Biochemist: The target is a HIT family protein from the Bacteroidota/Chlorobiota group.

Target sequence: MKKEDCIFCNIESGAIILNNEMGFVIKDKYPQSKGHLLIIPNDHYENYFDLPEDIRNSLWDLADKAKLLCDSELSPPGYNININNGRSAGQIVMHAHIHLIPRYAK

Starting nanobody, numbered sequentially: QLQLVESGGGLVQAGGSMRLSCAASGTSDIFYMGWHRQAPGKQRELVAKIVLGIPIYDDSVKGRFTISRDNTKNTVYLQMNSLKVEDTAVYYCAALDEDTGYGAYWGQGTQVTVSS

This is the structural model for those sequences.
């Protein structure tokens, strides 16, 4: 289920870093740190809590793979995982997505 | 701005080999480089890419195509062996850097034609 005016529904293939049957990984447009990635379902759901269980599980499998990719190239000592649900929580693109944010020593 | 220049395309007989090159100029922090192709009447599809130094291949080309990158020249290569007629397409270089946003930079494409 795609929405024509949603930027995450219309990501070009060249921007996709990793994918599986139900989701994909891209870099964040406004990264909080080097290697900041977004894990996004193929289908349009506005809120993480609206995701069917199989899609939700598929996204966490992708997040694990994305973390391993960042380990191999960037070796960050830590990560934040963040999900903004709703505009009041800072969600800007109204298509559910998981932030994987590498964090480096101060 | 990142600029991509492809070279190496042309006509080849089935079973033959061809090497494509893509040179990137501009920013030095290239996150991703790869090759996509578009056959007549089809959508552009992934062929091979290097993401954070790790090569990833589409199943249709595994064992026949090899992607490599020369970091000193910011150049990515696609060695295509055992070419088939179905490999006929326009081949596009794609790249991401830290400034790309949610899209990719694309080259202009190079035609590869495999004749029987």
């Amino acid at each position: 289920m795609k929405k024509e005016d949603c930027i995450f529904c219309n990501i070009e293939s060249g921007a996709i870093i990793l994918n599986n049957e139900m989701g994909f990984v891209i870099k964040d447009k406004y990264p909080q740190s080097k290697g900041h990635l977004l894990i996004i379902p193929n289908d349009h759901y506005e809120n993480y809590f609206d995701l069917p269980e199989d899609i939700r599980n598929s996204l966490w499998d992708l997040a694990d793979k994305a973390k391993l990719l960042c380990d191999s190239e960037l070796s960050p000592p830590g990560y934040n995982i963040n999900i903004n649900n709703g505009r009041s929580a800072g969600q800007i693109v109204m298509h559910a997505h998981i932030h994987l944010i590498p964090r480096y020593a101060k | 701005q990142l600029q991509l220049v492809e070279s190496g395309g042309g006509l080849v007989q089935a079973g033959g080999s061809m090497r494509l090159s893509c040179a990137a100029s501009g920013t030095s922090d290239i996150f991703y480089m790869g090759w996509h192709r578009q056959a007549p009447g089809k959508q552009r599809e992934l062929v091979a890419k290097i993401v954070l130094g790790i090569p990833i291949y589409d199943d249709s080309v595994k064992g026949r195509f090899t992607i490599s990158r020369d970091n000193t020249k910011n150049t990515v290569y696609l060695q295509m062996n055992s070419l088939k007629v179905e490999d006929t397409a326009v081949y596009y270089c794609a790249a991401l850097d830290e400034d790309t946003g949610y899209g990719a930079y694309w080259g202009q494409g190079t035609q590869v034609t495999v004749s029987s």

Structural biologist: All structures and binding outcomes here are computed predictions, not measurements.

Biochemist: Would mutating the nanobody's Leu52 to Arg and Ala104 to His be expected to raise or lower binding?

Structural biologist: Lower it sharply, most likely. Leu52 in CDR2 rests against target Leu69 and Glu73, while Ala104 in CDR3 sits on target Gly14 and hydrogen-bonds through its backbone to Glu12. The variant has no reliable placement, perhaps because charge suits the first site poorly or bulk crowds the second.

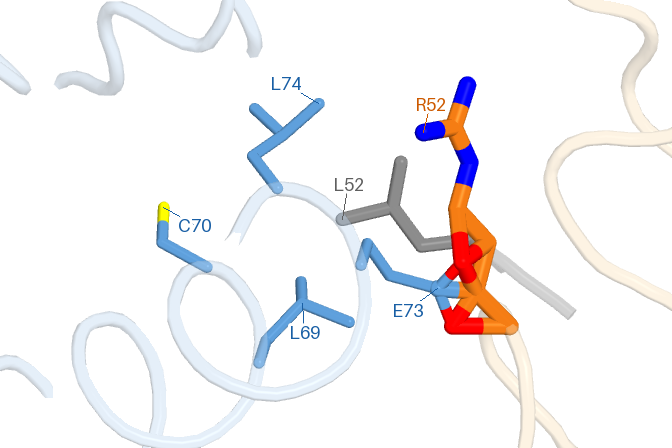
Leu52 to Arg, old side chain gray and new orange, with target Leu69, Cys70, Glu73 and Leu74 in blue. Dashes in these pictures mark polar contacts in a single prediction; the text goes by what most predictions agree on, which may be fewer bonds.

Biochemist: Does Ile54 to Val leave less predicted affinity than the running best, still the starting design?

Structural biologist: No, it gives more, and is kept. This CDR2 residue touches target Leu69 either way, but binder Leu52 now also reaches target Cys70 and Leu74. Trimming a methyl group may let the loop settle closer.

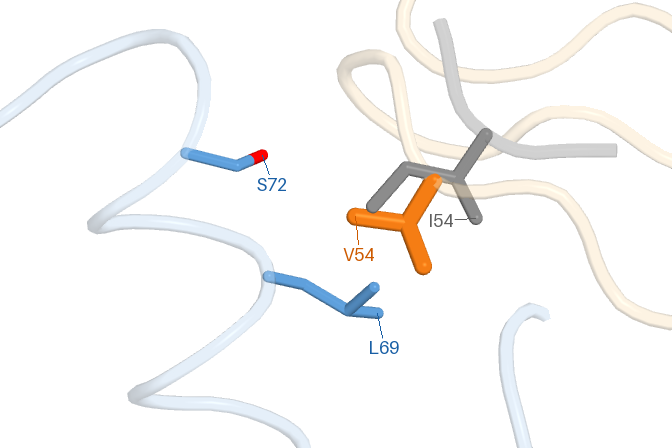
Ile54 to Val, with target Leu69 and Ser72.

Biochemist: Where does Thr100 to Ser with Ala104 to Leu land relative to the running best?

Structural biologist: Far below it in the predictions. Thr100 in CDR3 has a backbone hydrogen bond to target Lys27, and Ala104 lies against target Gly14. The variant cannot be placed confidently. Both larger replacements for Ala104 accompany losses, suggesting limited room.

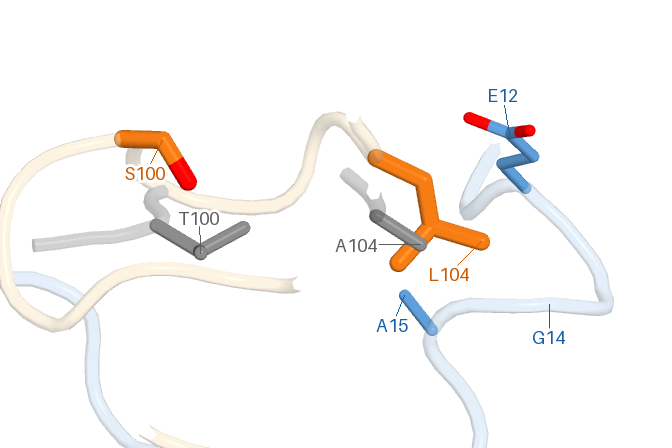
Ala104 to Leu and Thr100 to Ser, with target Glu12, Gly14 and Ala15.

Biochemist: Should Tyr32 to Thr, Leu52 to Phe and Thr100 to Ser raise or lower binding?

Structural biologist: Raise it, the model suggests, and all are carried forward. Phe52 keeps leucine's contacts with target Leu69, Cys70 and Leu74, and its backbone bond to Ser72. Position 32 in CDR1 stays peripheral. Ser100 hydrogen-bonds to target Lys27, which also gains backbone bonds from binder Asp97 and Gly101. This round cannot apportion the credit.

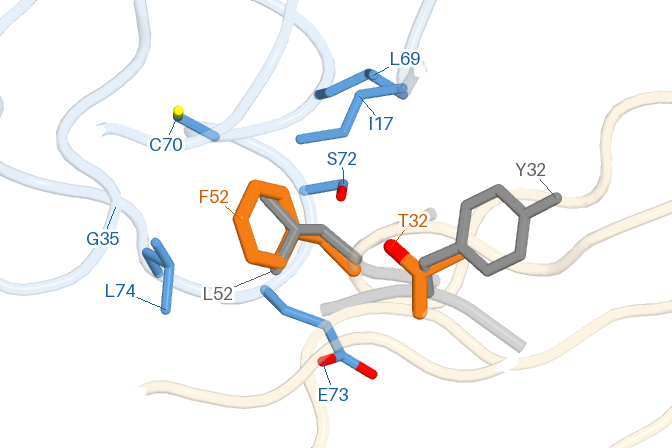
Leu52 to Phe and Tyr32 to Thr, with target Ile17, Leu69, Cys70 and Leu74.

Biochemist: Does reverting Phe52 to Leu leave less affinity than the running best?

Structural biologist: Yes, less is predicted. Leucine keeps the same target partners and even adds Glu73, so the contacts alone don't explain it. An aromatic ring may fill this largely hydrophobic patch better.

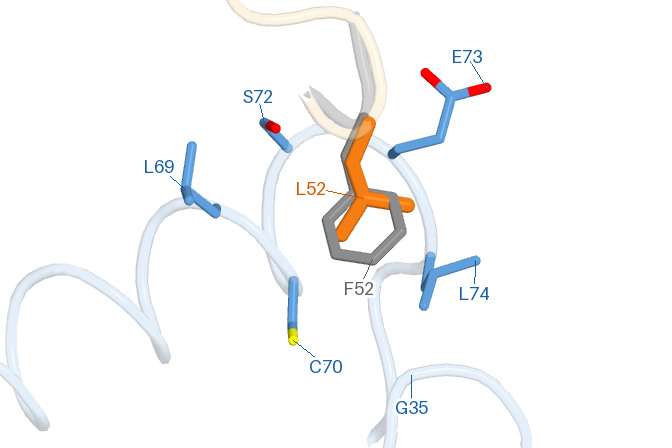
Phe52 to Leu, with target Leu69, Cys70, Glu73 and Leu74.

Biochemist: Where does Phe52 to Met land?

Structural biologist: Below the running best in predicted binding. Methionine covers the same patch, plus target Glu73, but loses the backbone bond to target Ser72. Leucine keeps that bond and also falls short, so the missing ring is the likelier shared cause.

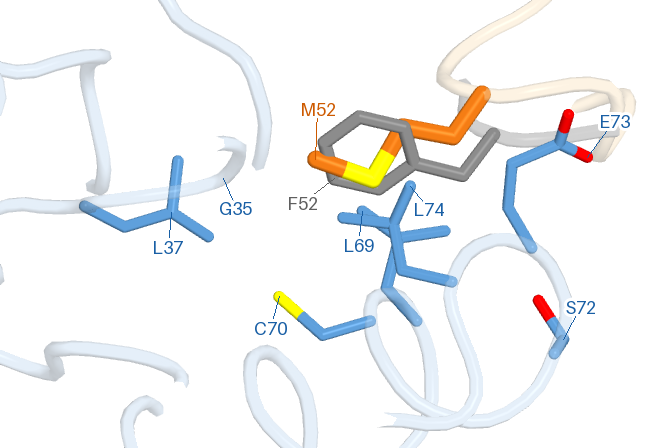
Phe52 to Met, with target Leu69, Cys70, Ser72 and Leu74.

Biochemist: Would Gly103 to Phe be expected to raise or lower binding?

Structural biologist: Lower it greatly, by prediction. Gly103 in CDR3 only grazes target Glu12 and Ala15, yet with phenylalanine no dependable complex emerges. The loop may need glycine's small size or backbone freedom.

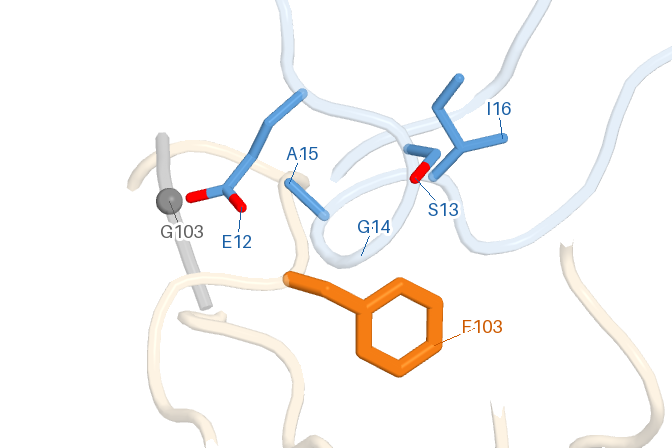
Gly103 to Phe, overlaid on the earlier pose, with target Glu12 through Ile16.

Biochemist: Does the Gly101 to Tyr variant retain less affinity than the running best?

Structural biologist: Yes, far less in the model. Tyrosine meets target Asp28 and Lys29 but gives up glycine's backbone bond to Lys27. Binder Tyr102 loses target Asp28, and binder Phe52 its bond to target Ser72. The new packing seems to disturb a better arrangement.

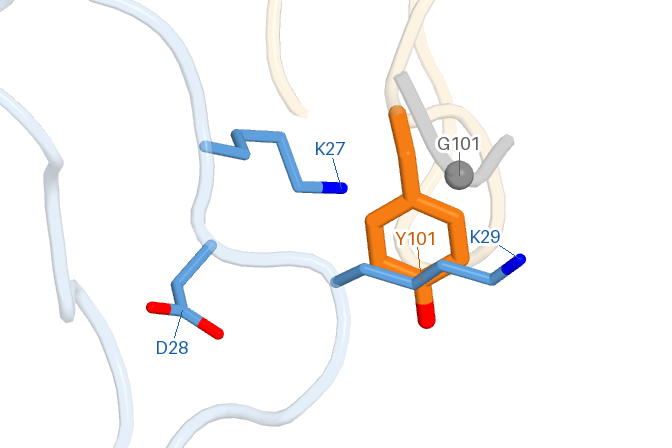
Gly101 to Tyr, with target Lys27, Asp28 and Lys29.

Biochemist: Where does Gly103 to Trp land?

Structural biologist: Far below the running best, as computed. Glycine's light touch on target Glu12 and Ala15 gives way to an uncertain binding mode. As with phenylalanine, a large ring probably doesn't fit.

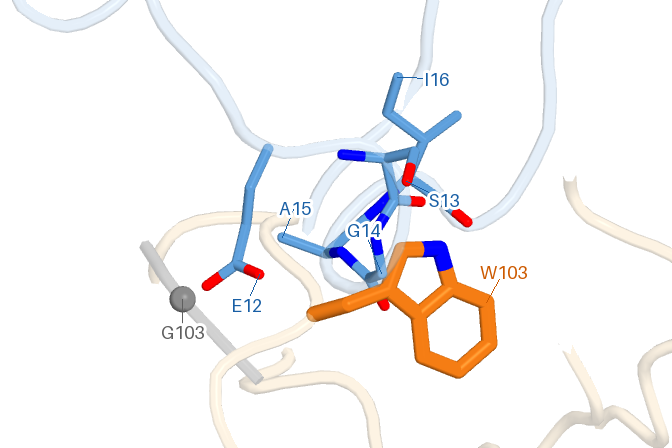
Gly103 to Trp, overlaid on the earlier pose, with target Glu12 through Ile16.

Biochemist: Would Lys49 to Glu with Ile56 to Leu raise or lower binding?

Structural biologist: A steep drop is predicted, with no trustworthy pose. In CDR2, Lys49 hydrogen-bonds to the backbone of target Ile16 and Ile17, whereas Ile56 only brushes target Ile17 and Leu18. Glutamate cannot donate hydrogen bonds as lysine does, making it the likelier culprit.

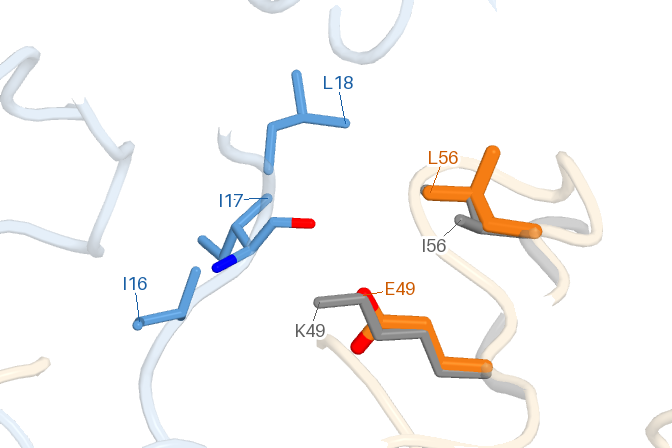
Lys49 to Glu and Ile56 to Leu, overlaid on the earlier pose, with target Ile16, Ile17 and Leu18.

Biochemist: Do Val51 to Trp, Phe52 to Tyr and Tyr102 to Pro together leave less affinity?

Structural biologist: Yes, much less is expected, and the model settles on no clear complex. Val51 and Phe52 both touch target Leu69, while Tyr102 in CDR3 spreads over target Ile7, Phe8, Ile11, Ile26, Asp28 and Lys29. Proline could hardly replace that ring, though the other mutations may contribute.

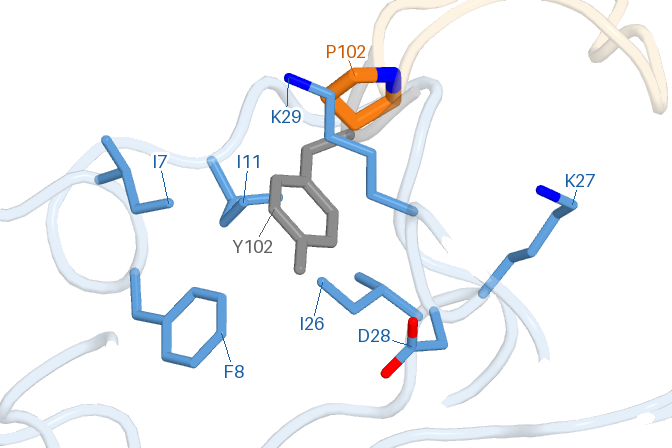
Tyr102 to Pro, with target Ile7, Phe8, Ile11 and Ile26.

Biochemist: Where does the combination of Asp29 to Lys, Asp97 to Glu and Gly101 to Glu land?

Structural biologist: Far below the running best in predicted binding. Binder position 29 has no stable contact either way. Glu101 forms a salt bridge with target Lys29, but CDR3 positions 97 and 101 lose their backbone bonds to target Lys27. Tyr102 again loses target Asp28, hinting that replacing Gly101 distorts the loop.

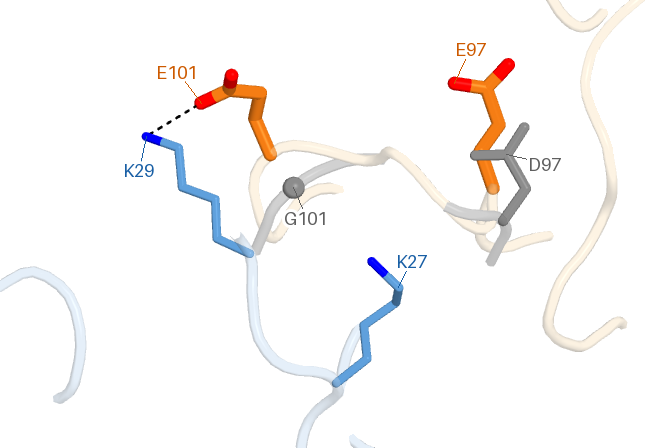
Gly101 to Glu and Asp97 to Glu, with target Lys27 and Lys29.

Biochemist: Should Thr32 to Ser with Ser100 to Thr raise or lower binding?

Structural biologist: Raise it, by prediction, giving a new running best. The mutated residues don't explain why: position 32 loses its faint contact with target Ile17, and position 100 its hydrogen bond to target Lys27. The benefit may be indirect, as binder Asp29 gains a salt bridge to target Lys34, and binder Glu98 replaces Asp97 in bonding to target Lys27.

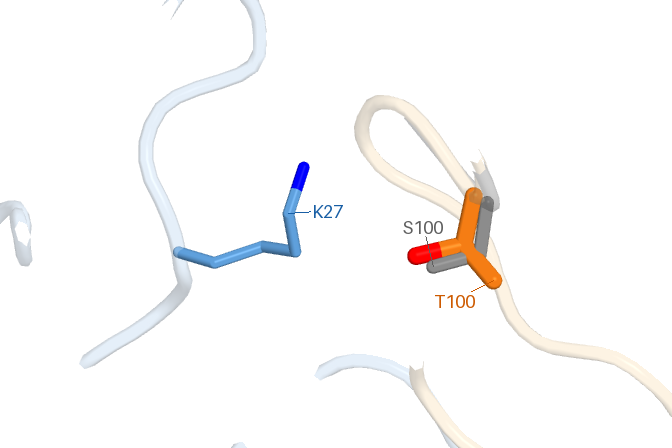
Ser100 to Thr, with target Lys27.

Biochemist: Does a variant with Val51 to Trp, Gly53 to Tyr and Gly103 to His retain less affinity?

Structural biologist: Yes, far less, as modelled. Trp51 extends beyond target Leu69 to Ile17, Leu37 and Glu73, Tyr53 engages target Glu73 more fully, and His103 stays marginal. However, binder Phe52 loses target Leu69 and Cys70, and the Asp29 salt bridge breaks. Bulky neighbours may displace Phe52.

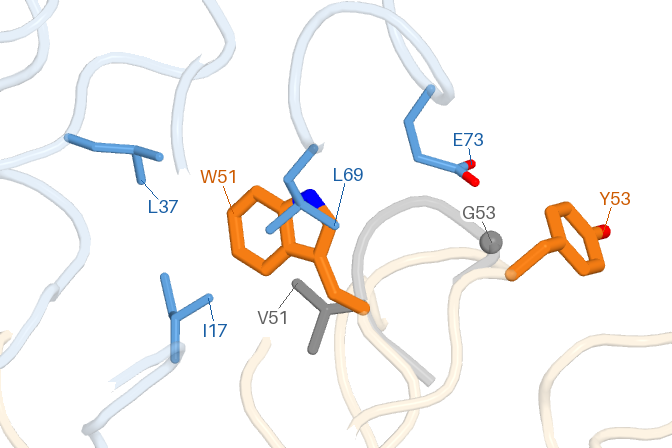
Val51 to Trp and Gly53 to Tyr, with target Ile17, Leu37, Leu69 and Glu73.

Biochemist: Where does Glu98 to Trp with Tyr102 to Leu land?

Structural biologist: Below the running best, the model says. Trp98 trades a backbone bond to target Lys27 for packing against Lys34 and Gly35. Leu102 keeps only target Ile7 and Lys29, and that shrunken hydrophobic footprint plausibly contributes.

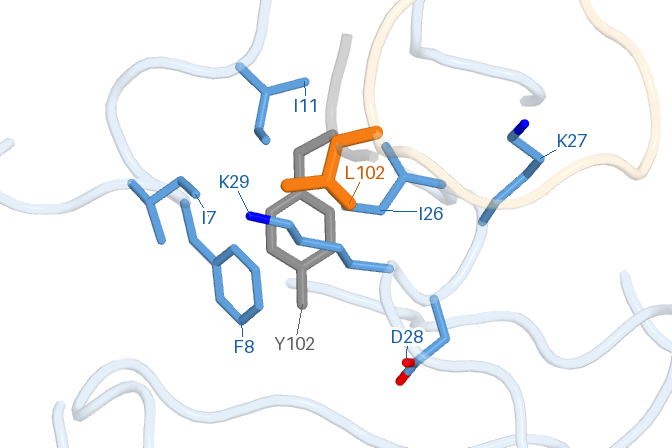
Tyr102 to Leu, with target Ile7, Phe8, Ile11, Ile26 and Lys29.

Biochemist: Would Phe31 to Asp, Gly53 to Tyr and Leu96 to His raise or lower binding?

Structural biologist: Lower it heavily, in the prediction, leaving the pose unresolved. Phe31 in CDR1 leans on target Lys27, Leu96 in CDR3 on target Ala15, and Gly53 skims target Glu73. Polar replacements may spoil the nonpolar packing, but the effects cannot be separated.

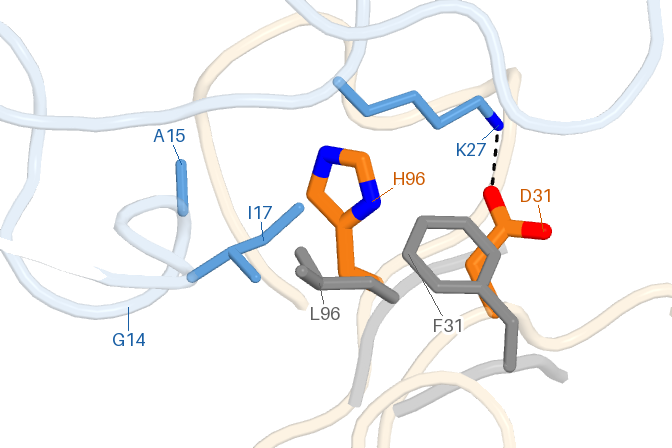
Leu96 to His and Phe31 to Asp, with target Ala15, Ile17 and Lys27.

Biochemist: Do Gly53 to Gln, Gly101 to Tyr and Ala104 to Lys leave less affinity?

Structural biologist: Yes, far less is predicted, without a convincing complex. The original small residues lie by target Glu73, Lys27 and Gly14, respectively. Tyr101 is already unfavorable alone, and Lys104 may add crowding.

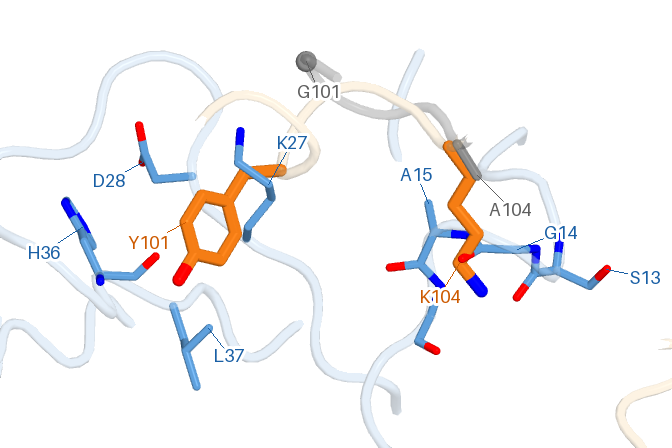
Gly101 to Tyr and Ala104 to Lys, overlaid on the earlier pose, with target Gly14, Ala15, Lys27 and Asp28.

Biochemist: Where does Phe52 to Trp with Thr100 to Ser land?

Structural biologist: Above the running best in predicted binding, so both are kept. Trp52 preserves phenylalanine's contacts and adds target Gly35, Leu37 and Glu73. Ser100 loses threonine's slight contact with target Lys27, and binder Gly101 loses its bond there. The broader ring is the likelier source of the gain, though it isn't isolated.

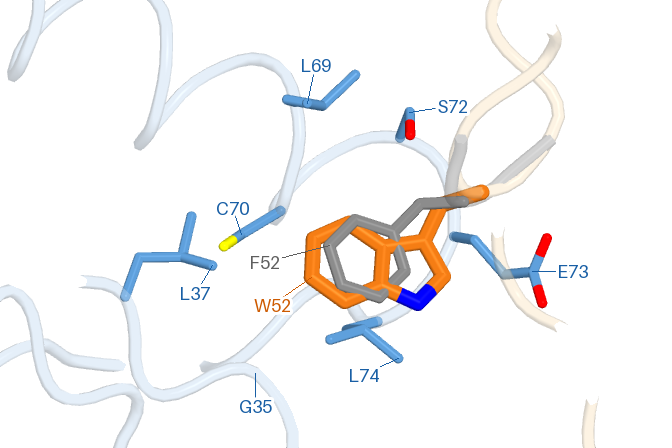
Phe52 to Trp, with target Gly35, Leu37, Leu69, Cys70 and Leu74.

Biochemist: Would Lys49 to Pro, Val54 to Asp and Tyr102 to Thr be expected to raise or lower binding?

Structural biologist: Lower it severely, most likely, with no reliable pose predicted. Proline cannot make lysine's bonds to target Ile16 and Ile17, aspartate puts charge where valine meets target Leu69, and threonine removes the ring covering target Ile7 and Phe8. Any of these could matter.

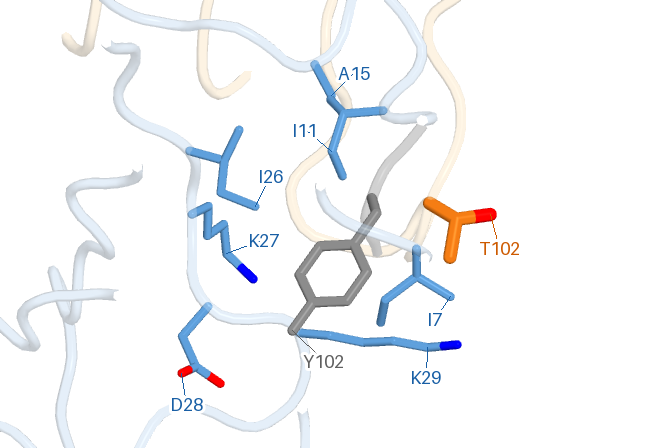
Tyr102 to Thr, with target Ile7, Ile11, Ile26 and Lys29.

Biochemist: Which design is best overall?

Structural biologist: The one carrying Tyr32 to Ser, Leu52 to Trp, Ile54 to Val and Thr100 to Ser. It is predicted to bind far better than the start, with a confidently modelled interface.

Its sequence: QLQLVESGGGLVQAGGSMRLSCAASGTSDIFSMGWHRQAPGKQRELVAKIVWGVPIYDDSVKGRFTISRDNTKNTVYLQMNSLKVEDTAVYYCAALDEDSGYGAYWGQGTQVTVSS

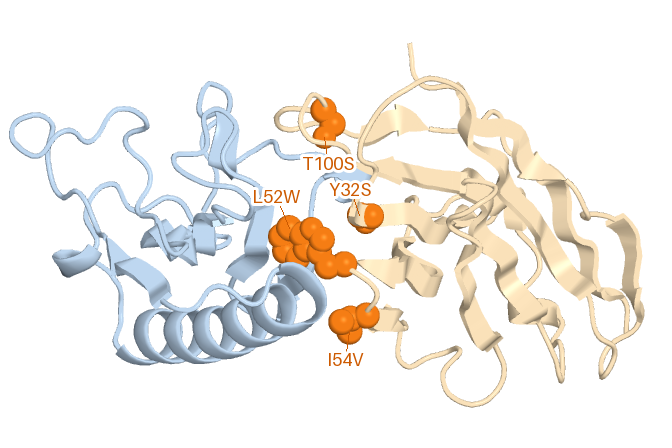
The final complex, target pale blue and binder pale orange, with side chains that differ from the start as orange spheres.

Biochemist: What does this target want from a binder?

Structural biologist: The predictions favor aromatic anchors on separate hydrophobic patches: binder Trp52 against target Leu37, Leu69, Cys70 and Leu74, and binder Tyr102 against target Ile7, Phe8, Ile11 and Ile26. Compact valines at binder positions 51 and 54 flank Trp52, while Phe31 and Leu96 add nonpolar packing.

Polar contacts complete the favored interface. Binder Lys49 donates hydrogen bonds to the target backbone at Ile16 and Ile17, and the Ala104 backbone and framework Trp106 bond to target Glu12. Binder Asp29 pairs with target Lys34, and the Glu98 backbone with target Lys27.

The predictions most clearly disfavor bulky replacements for binder Gly101 and Gly103. From combined mutations only, they also argue against enlarging Val51, Gly53 or Ala104, replacing Lys49 or Tyr102, and putting charge at positions 52 or 54. Extra contacts seem to help only when the existing anchors stay seated.